Interviewer: The target is a methyltransferase type 11 domain-containing protein from a Rhodospirillaceae bacterium.

Its sequence is: MSDELQNLTYAPEIFQVENLEEAKSIILTPEGESSTEERWEKETPYLRDEILKFLEPAKDTLLLDFGCGVGRMAKALIEISGCRVIGVDISQPMRQFAPGYVNSPHFSICSPEVVRALIDNGLQVDCAIAIWILQHCPNVEDEIAMLKSLLKPGGRLFVCNSLQAAVPTDVGWVDTGFDVKSLLAENLEEISRERLSPDHVVPLLSATGFMGKYQKKED

The starting minibinder is: MEEEIERELEEIAEILDRGDGSEEELVKIYFEVIEILEEGISPELVDMGFELLRRISVQLEEIYRR

Backbone model:
Amino acid sequence: MSDELQNLTYAPEIFQVENLEEAKSIILTPEGESSTEERWEKETPYLRDEILKFLEPAKDTLLLDFGCGVGRMAKALIEISGCRVIGVDISQPMRQFAPGYVNSPHFSICSPEVVRALIDNGLQVDCAIAIWILQHCPNVEDEIAMLKSLLKPGGRLFVCNSLQAAVPTDVGWVDTGFDVKSLLAENLEEISRERLSPDHVVPLLSATGFMGKYQKKED
Amino acid sequence: MEEEIERELEEIAEILDRGDGSEEELVKIYFEVIEILEEGISPELVDMGFELLRRISVQLEEIYRR
């Protein structure tokens, strides 16, 4: 079993899109009887409010949105707090559409290769979010280590994630077996980890997802 | 003070306009813009700074694609 998983090829091309509507559908796939629009409208304010409550960003706060897509959460956070956001997304079309969607001078976006180079040269942020992204990372340990190094001492990370991995490969979506919640708690202080509210997300996501709140150790 | 900051941002824009910056130079000016943004400057200069970050990111991406 594990040897066969080692032969799979990561295939992020499934995140390529040609327009904004297609981008929204990839970010929030329909679940059960809920449409993409219904998930977008119901889930976004819920997560925004939880993020705002935990991270408490201000106008001078620098926040990294890891796996930002078209900037759904970045837009929501900037509108309320006025914070500054650097988005990161592997999809070049998402990076092309996001500035227009977010429509804010407080938002910029870069590829994973660019952000890694900047981190290697000392980039740090006040806080970070990773919303529905870590379950898709083939080497999620590397991404968590990167997020840890990116945070200033005492900096906070908000995660919304599936309990099971769903990594895109040349044979489809594969559960690699990574336990993301345990890896996060091994690298950062876990402040809390909760199920998603069944009042604000579809029952499947409430059963299979979690909201985790983490902090980097003070020096 | 803000006149000096605007001058610095304009100089960075000129580097980007030429389009021949090395990886090392592009990373350096990225951090210069980040430091400027942390200084609590006017909204107009914040807008300029973030536009420069976007432009630097694009040029760095092009280098990594080669």

Designer: All the structures and outcomes here are computed predictions, untested by experiment.

Interviewer: How does the binder fare with V27I/I34V, both in its helix 2?

Designer: Predicted affinity falls. I27 keeps valine's contact with target N121 and adds L118, but the shorter V34 loses a faint touch on target L62 and I86. Binder R54 also loses its hydrogen bond to the target's F107 backbone and its contact with S108. Neither swap can be blamed alone, and the starting design remains the parent.

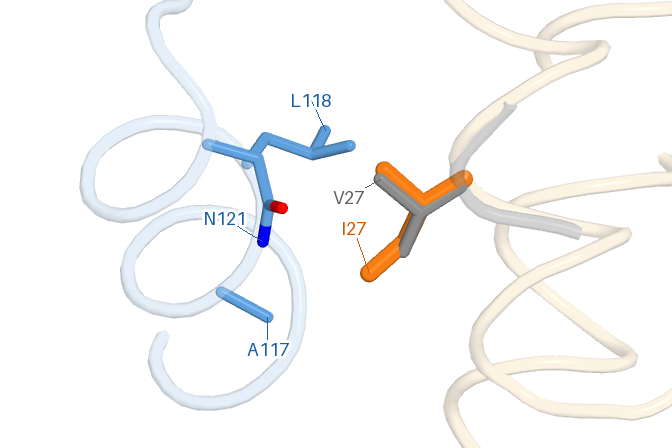
V27I beside target A117, L118 and N121, with the old side chain gray, the new one orange and target residues blue. Only one of the repeated predictions is pictured each time, with dashes for its possible hydrogen bonds; the discussion ignores those that don't recur across predictions.

Interviewer: What about P43E, in helix 3?

Designer: It is predicted to boost binding. Proline has no lasting contact with the target, whereas glutamate forms a salt bridge with target K59 and a hydrogen bond to H106. A carboxylate suits these lysine and histidine neighbours, which probably explains the gain. This candidate becomes the parent.

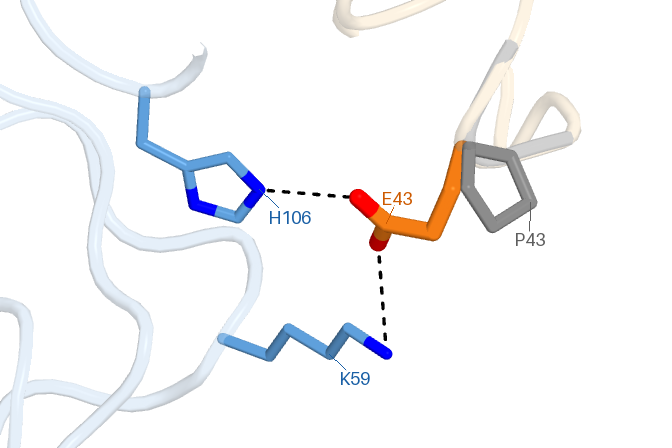
P43E with target K59 and H106.

Interviewer: And E38A/Y64N, in helices 2 and 3?

Designer: Predicted affinity falls sharply. Y64 lies against target E113, V114 and A117, while the small, polar asparagine only grazes E113 and V114. Binder position 38 has less to lose, just a faint touch on target K152. Removing the ring is the likelier cause, though the swaps come together.

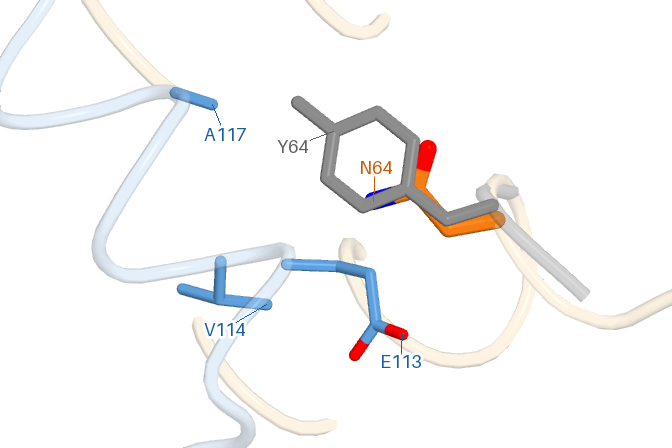
Y64N beside target E113, V114 and A117.

Interviewer: What does F50I/L53E do in helix 3?

Designer: That candidate is far inferior by the score. F50 spans target R84 and P105 through S108, but isoleucine retains only P105. E53 hydrogen-bonds to target S108, which leucine merely brushes. Elsewhere, binder F31 loses target L118 and N121, and binder L37 loses its backbone hydrogen bond to R84. Lost packing may outweigh the new bond, or the added charge may itself be costly.

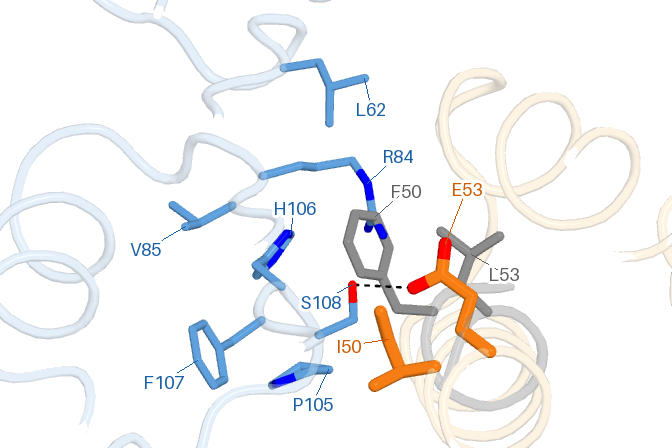
F50I/L53E with target R84, P105, H106, F107 and S108.

Interviewer: How about F31Y, in helix 2?

Designer: It is predicted to diminish binding greatly. Phenylalanine rests against target L118, N121, G122 and L123, and tyrosine keeps only G122 and L123. The added hydroxyl seems to fit poorly beside these leucines, perhaps displacing the ring. A new salt bridge from binder E38 to target K152 does not make up for it.

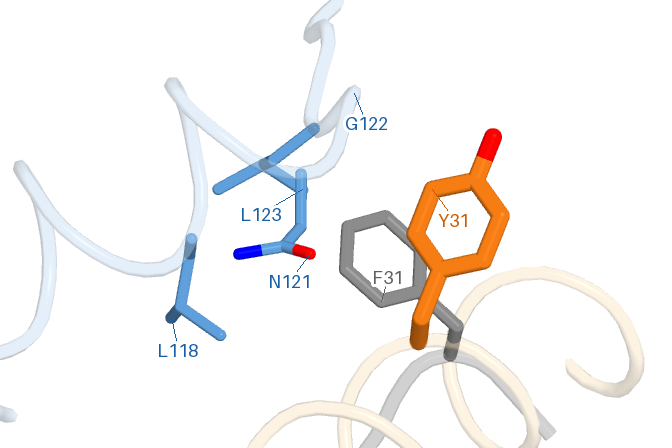
F31Y beside target L118, N121, G122 and L123.

Interviewer: What happens with V46Y/Y64F, both in helix 3?

Designer: Predicted affinity falls. F64 keeps tyrosine's contacts with target E113, V114 and A117. Y46 leans on target R84, which valine only skims, and binder D47 gains a salt bridge to that arginine. However, the hydrogen bonds from binder L37 to R84 and from binder E43 to target H106 disappear. The bulk at 46 may disturb its neighbours, but its effect is not isolated.

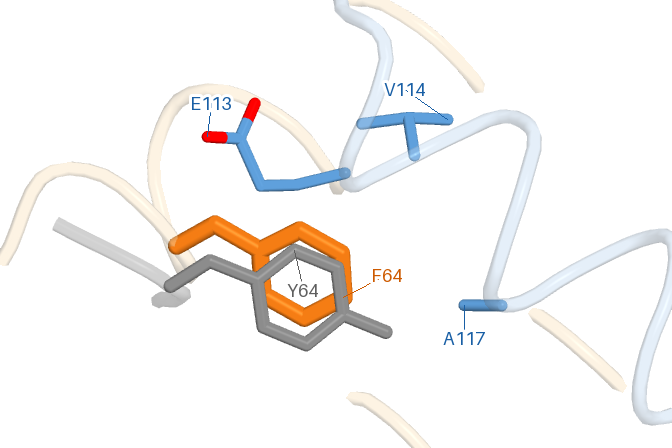
Y64F with target E113, V114 and A117.

Interviewer: And L37M, in helix 2?

Designer: By the score, it is far inferior to the parent. Both residues hydrogen-bond to target R84 through their backbone. Binder S57 loses its contact with target C110, but the contacts do not really explain so large a drop.

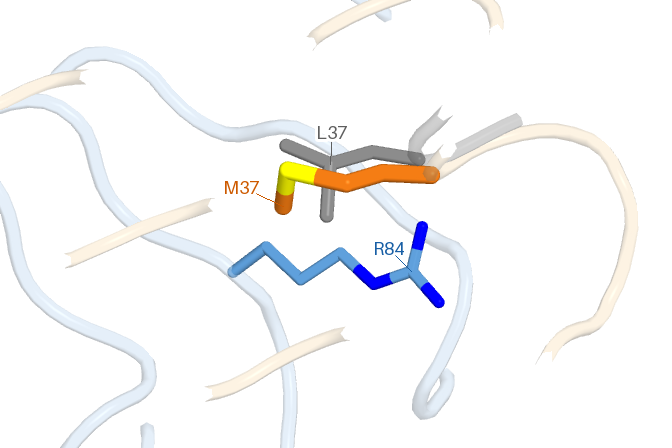
L37M beside target R84.

Interviewer: What does L37Q do at the same position?

Designer: This swap is predicted to diminish binding. The backbone hydrogen bond to target R84 gives way to a glancing contact, and binder E43 loses its bond to target H106. A polar side chain may hold this part of the binder in place less well than leucine.

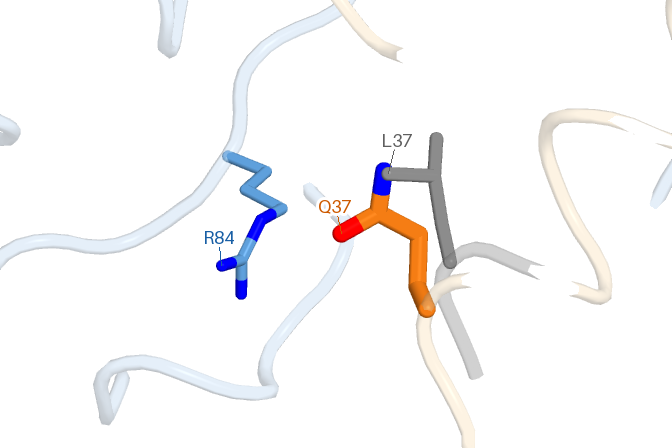
L37Q beside target R84.

Interviewer: How does V27I/F50M compare with the parent?

Designer: Predicted affinity rises. I27 touches target N121, as valine does. M50 keeps target R84, H106 and F107 while giving up P105 and S108. Binder V46 now settles against R84 and H106, and binder R54 trades its hydrogen bond to the F107 backbone for one from its own backbone to S108. Flexible methionine may let helix 3 sit more comfortably, though I27 could contribute. Both swaps join P43E in the parent.

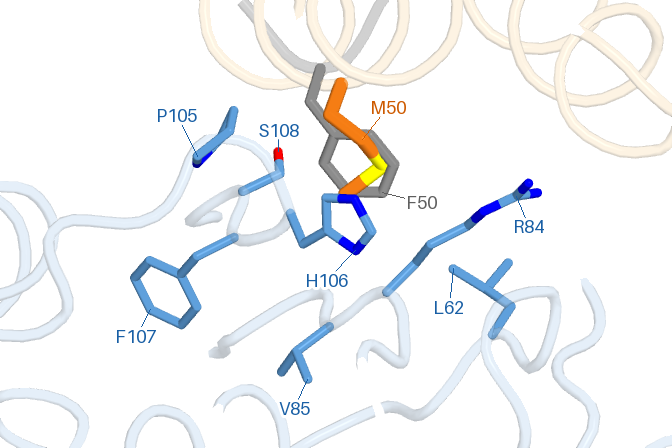
F50M with target R84, P105, H106, F107 and S108.

Interviewer: What about E43W?

Designer: Predicted affinity falls steeply. Tryptophan lies against target K59 and H106, but glutamate's salt bridge and hydrogen bond are gone. Together with the proline comparison, this suggests that the site rewards charge and polar pairing more than covered surface.

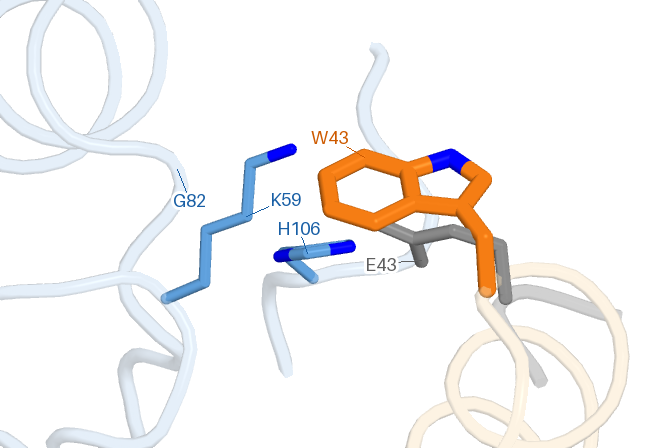
E43W beside target K59, G82 and H106.

Interviewer: And F31L/E38Y, both in helix 2?

Designer: This candidate is superior by the score. E38 only brushes target R84 and K152, whereas Y38 nestles against target L62, D126 and K152 and hydrogen-bonds to D126 and K152. A ring with a polar tip suits that mix of greasy and charged neighbours. L31 keeps target N121 and L123 but gives up L118 and G122, while binder I27 picks up L118 and binder I34 meets L62. Tyrosine offers a plausible explanation, although the credit belongs to the pair. Both are carried forward.

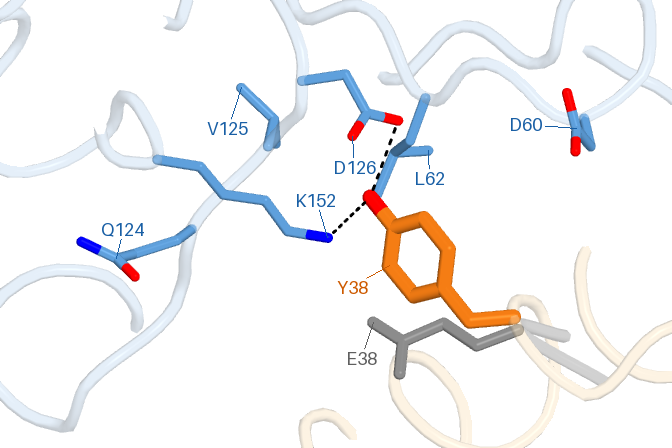
E38Y with target L62, D126 and K152.

Interviewer: What comes of D47N/S57E, in helix 3?

Designer: Predicted affinity is about level. N47 touches target P105 just as aspartate does. E57 keeps serine's contact with target C110, reaches V114 and hydrogen-bonds to the S111 backbone. Those additions bring no clear net gain, perhaps because drawing a carboxylate out of water has a cost. The parent stays.

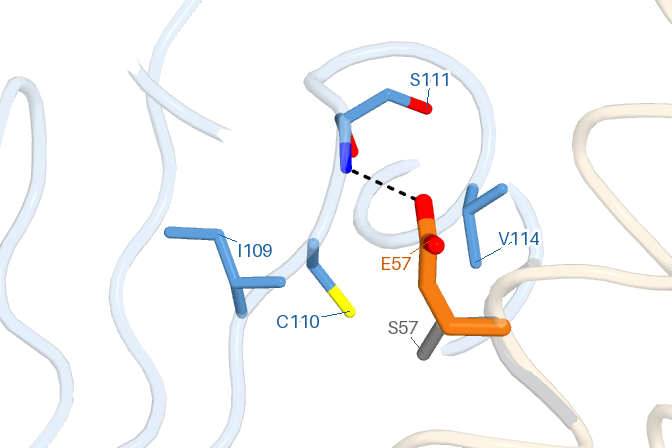
S57E beside target I109, C110, S111 and V114.

Interviewer: How does L37I fare?

Designer: It roughly ties with the parent by the score and is not kept. The backbone bond to target R84 persists, and binder S57 gains a hydrogen bond to the target's I109 backbone. Given the methionine and glutamine results, a branched, nonpolar side chain seems to suit position 37.

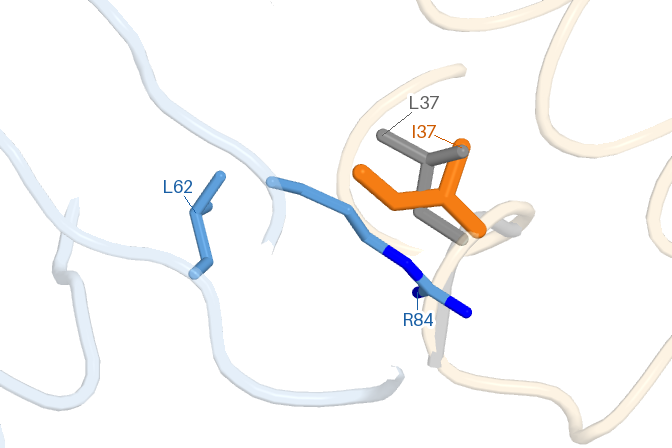
L37I with target L62 and R84.

Interviewer: And L37W/E61H, in helices 2 and 3?

Designer: The pair is predicted to diminish binding. W37 keeps the backbone bond, spreads over target R84 to I86 and H106 to S108, and hydrogen-bonds to the P105 backbone. Yet binder I34 loses target L62, and binder Y38 no longer rests against target D126 and K152. H61 only grazes target R95, with which glutamate forms a salt bridge. Tryptophan may gain its contacts at its neighbours' expense, though histidine could share the blame.

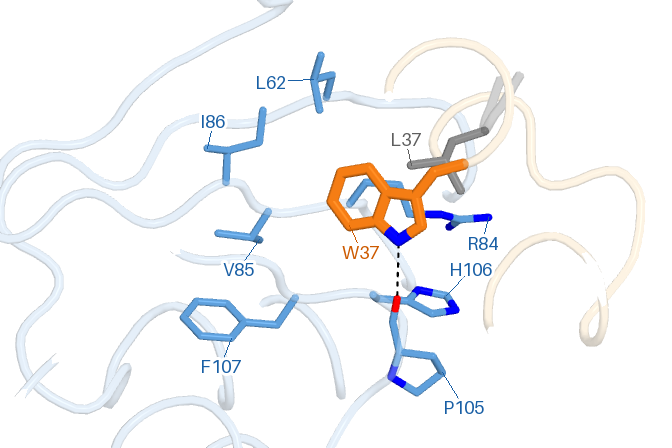
L37W near target R84, I86, P105 and H106, with the old binder laid onto the new pose.

Interviewer: What does E61Y/Y64F do?

Designer: Predicted binding hardly changes, so the parent stands. Y61 exchanges the salt bridge with target R95 for contact with S111 and E113. F64 covers target E113, V114 and A117 as tyrosine does. Unless the swaps offset each other, both that salt bridge and the hydroxyl at 64 appear replaceable.

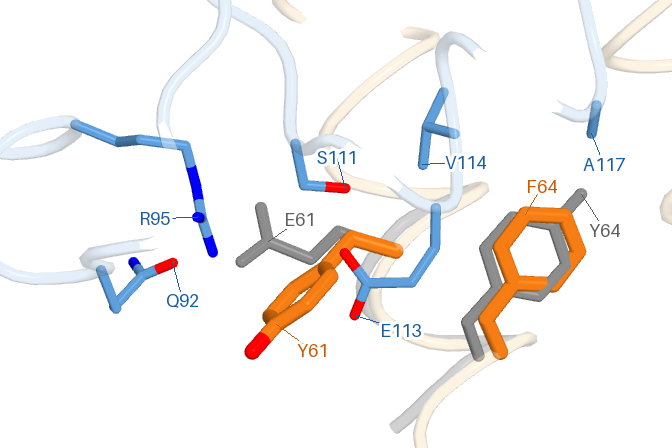
E61Y/Y64F with target R95, S111, E113, V114 and A117.

Interviewer: How about D47E?

Designer: The candidate is about equal by the score and is set aside. Either acid rests on target P105, and binder E43 gains some packing against target H106. The longer side chain at 47 finds no new partner.

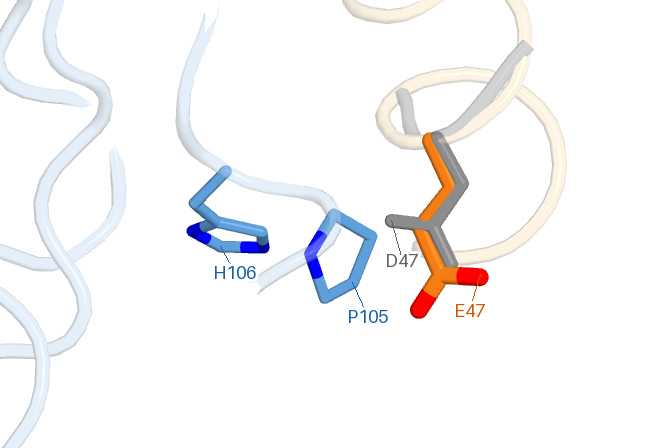
D47E beside target P105 and H106.

Interviewer: What happens with M50S?

Designer: Predicted affinity falls. Serine touches target P105 and hydrogen-bonds to its backbone, but gives up methionine's contacts with R84, H106 and F107. Helix 2 contacts change too, with binder I34 losing target L62 and L123. A small polar residue probably cannot fill the space that a long nonpolar one occupies.

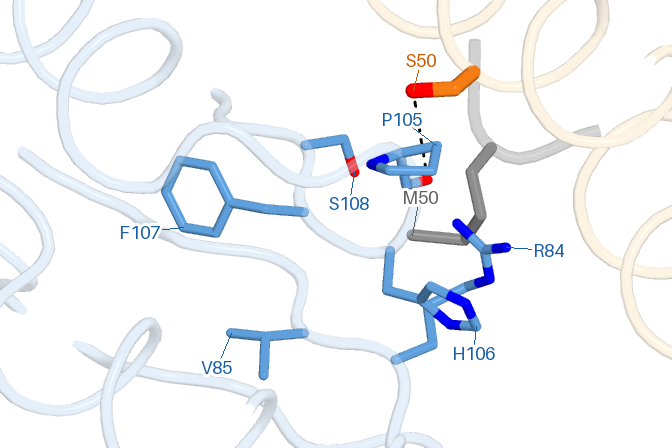
M50S with target R84, P105, H106 and F107.

Interviewer: And E61W?

Designer: Predicted affinity holds roughly steady, and the swap is not kept. Tryptophan loses the salt bridge to target R95 and lies against Q92 and S111 instead. Its broad ring may repay about what the charge pair provides.

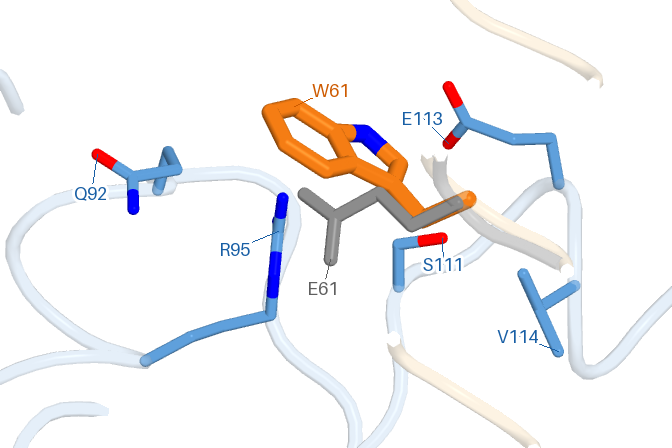
E61W beside target Q92, R95 and S111.

Interviewer: Which design is best overall?

Designer: The one carrying V27I/F31L/E38Y/P43E/F50M. It is far superior to the start by the score, and its interface is predicted with confidence.

Its sequence is: MEEEIERELEEIAEILDRGDGSEEELIKIYLEVIEILYEGISEELVDMGMELLRRISVQLEEIYRR

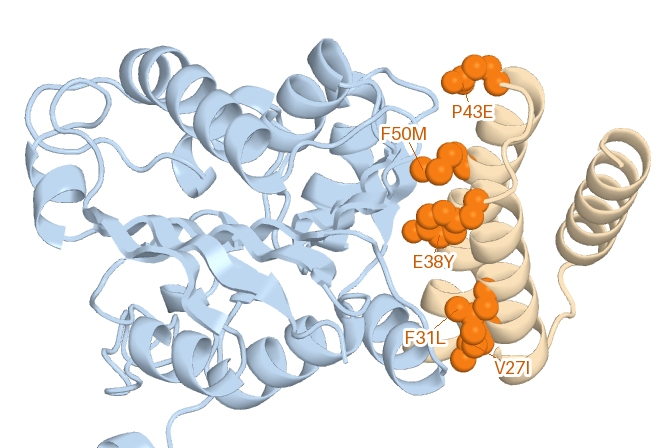
The final complex, with the target pale blue, the binder pale orange and side chains that differ from the start as orange spheres.

Interviewer: What does this target want from a binder?

Designer: The predictions favor nonpolar packing from helices 2 and 3, supported by well-placed polar bonds. On helix 2, binder I27, Y30, L31 and I34 cover the patch formed by target L62, L118, N121 and L123. Tyrosine at 38, favored together with L31, reaches target D126 and K152. Position 37 bonds to target R84 through its backbone and does best as leucine or isoleucine.

On helix 3, the clearest single gain is glutamate at 43, facing target K59 and H106. Position 50 appears to need a sizeable nonpolar side chain against target R84, H106 and F107, with methionine favored alongside I27. An aromatic ring at 64 seems to suit target E113, V114 and A117. Binder positions 47, 57 and 61 tolerate some variety without clear benefit.

The predictions argue against tyrosine at 31, methionine or glutamine at 37, tryptophan at 43 and serine at 50. Less certainly, since they come from paired swaps, they also discourage large rings at 37 or 46 and a small polar residue at 64. An added contact is worth judging by what happens to those around it, because a side chain can touch more of the target while predicted affinity falls.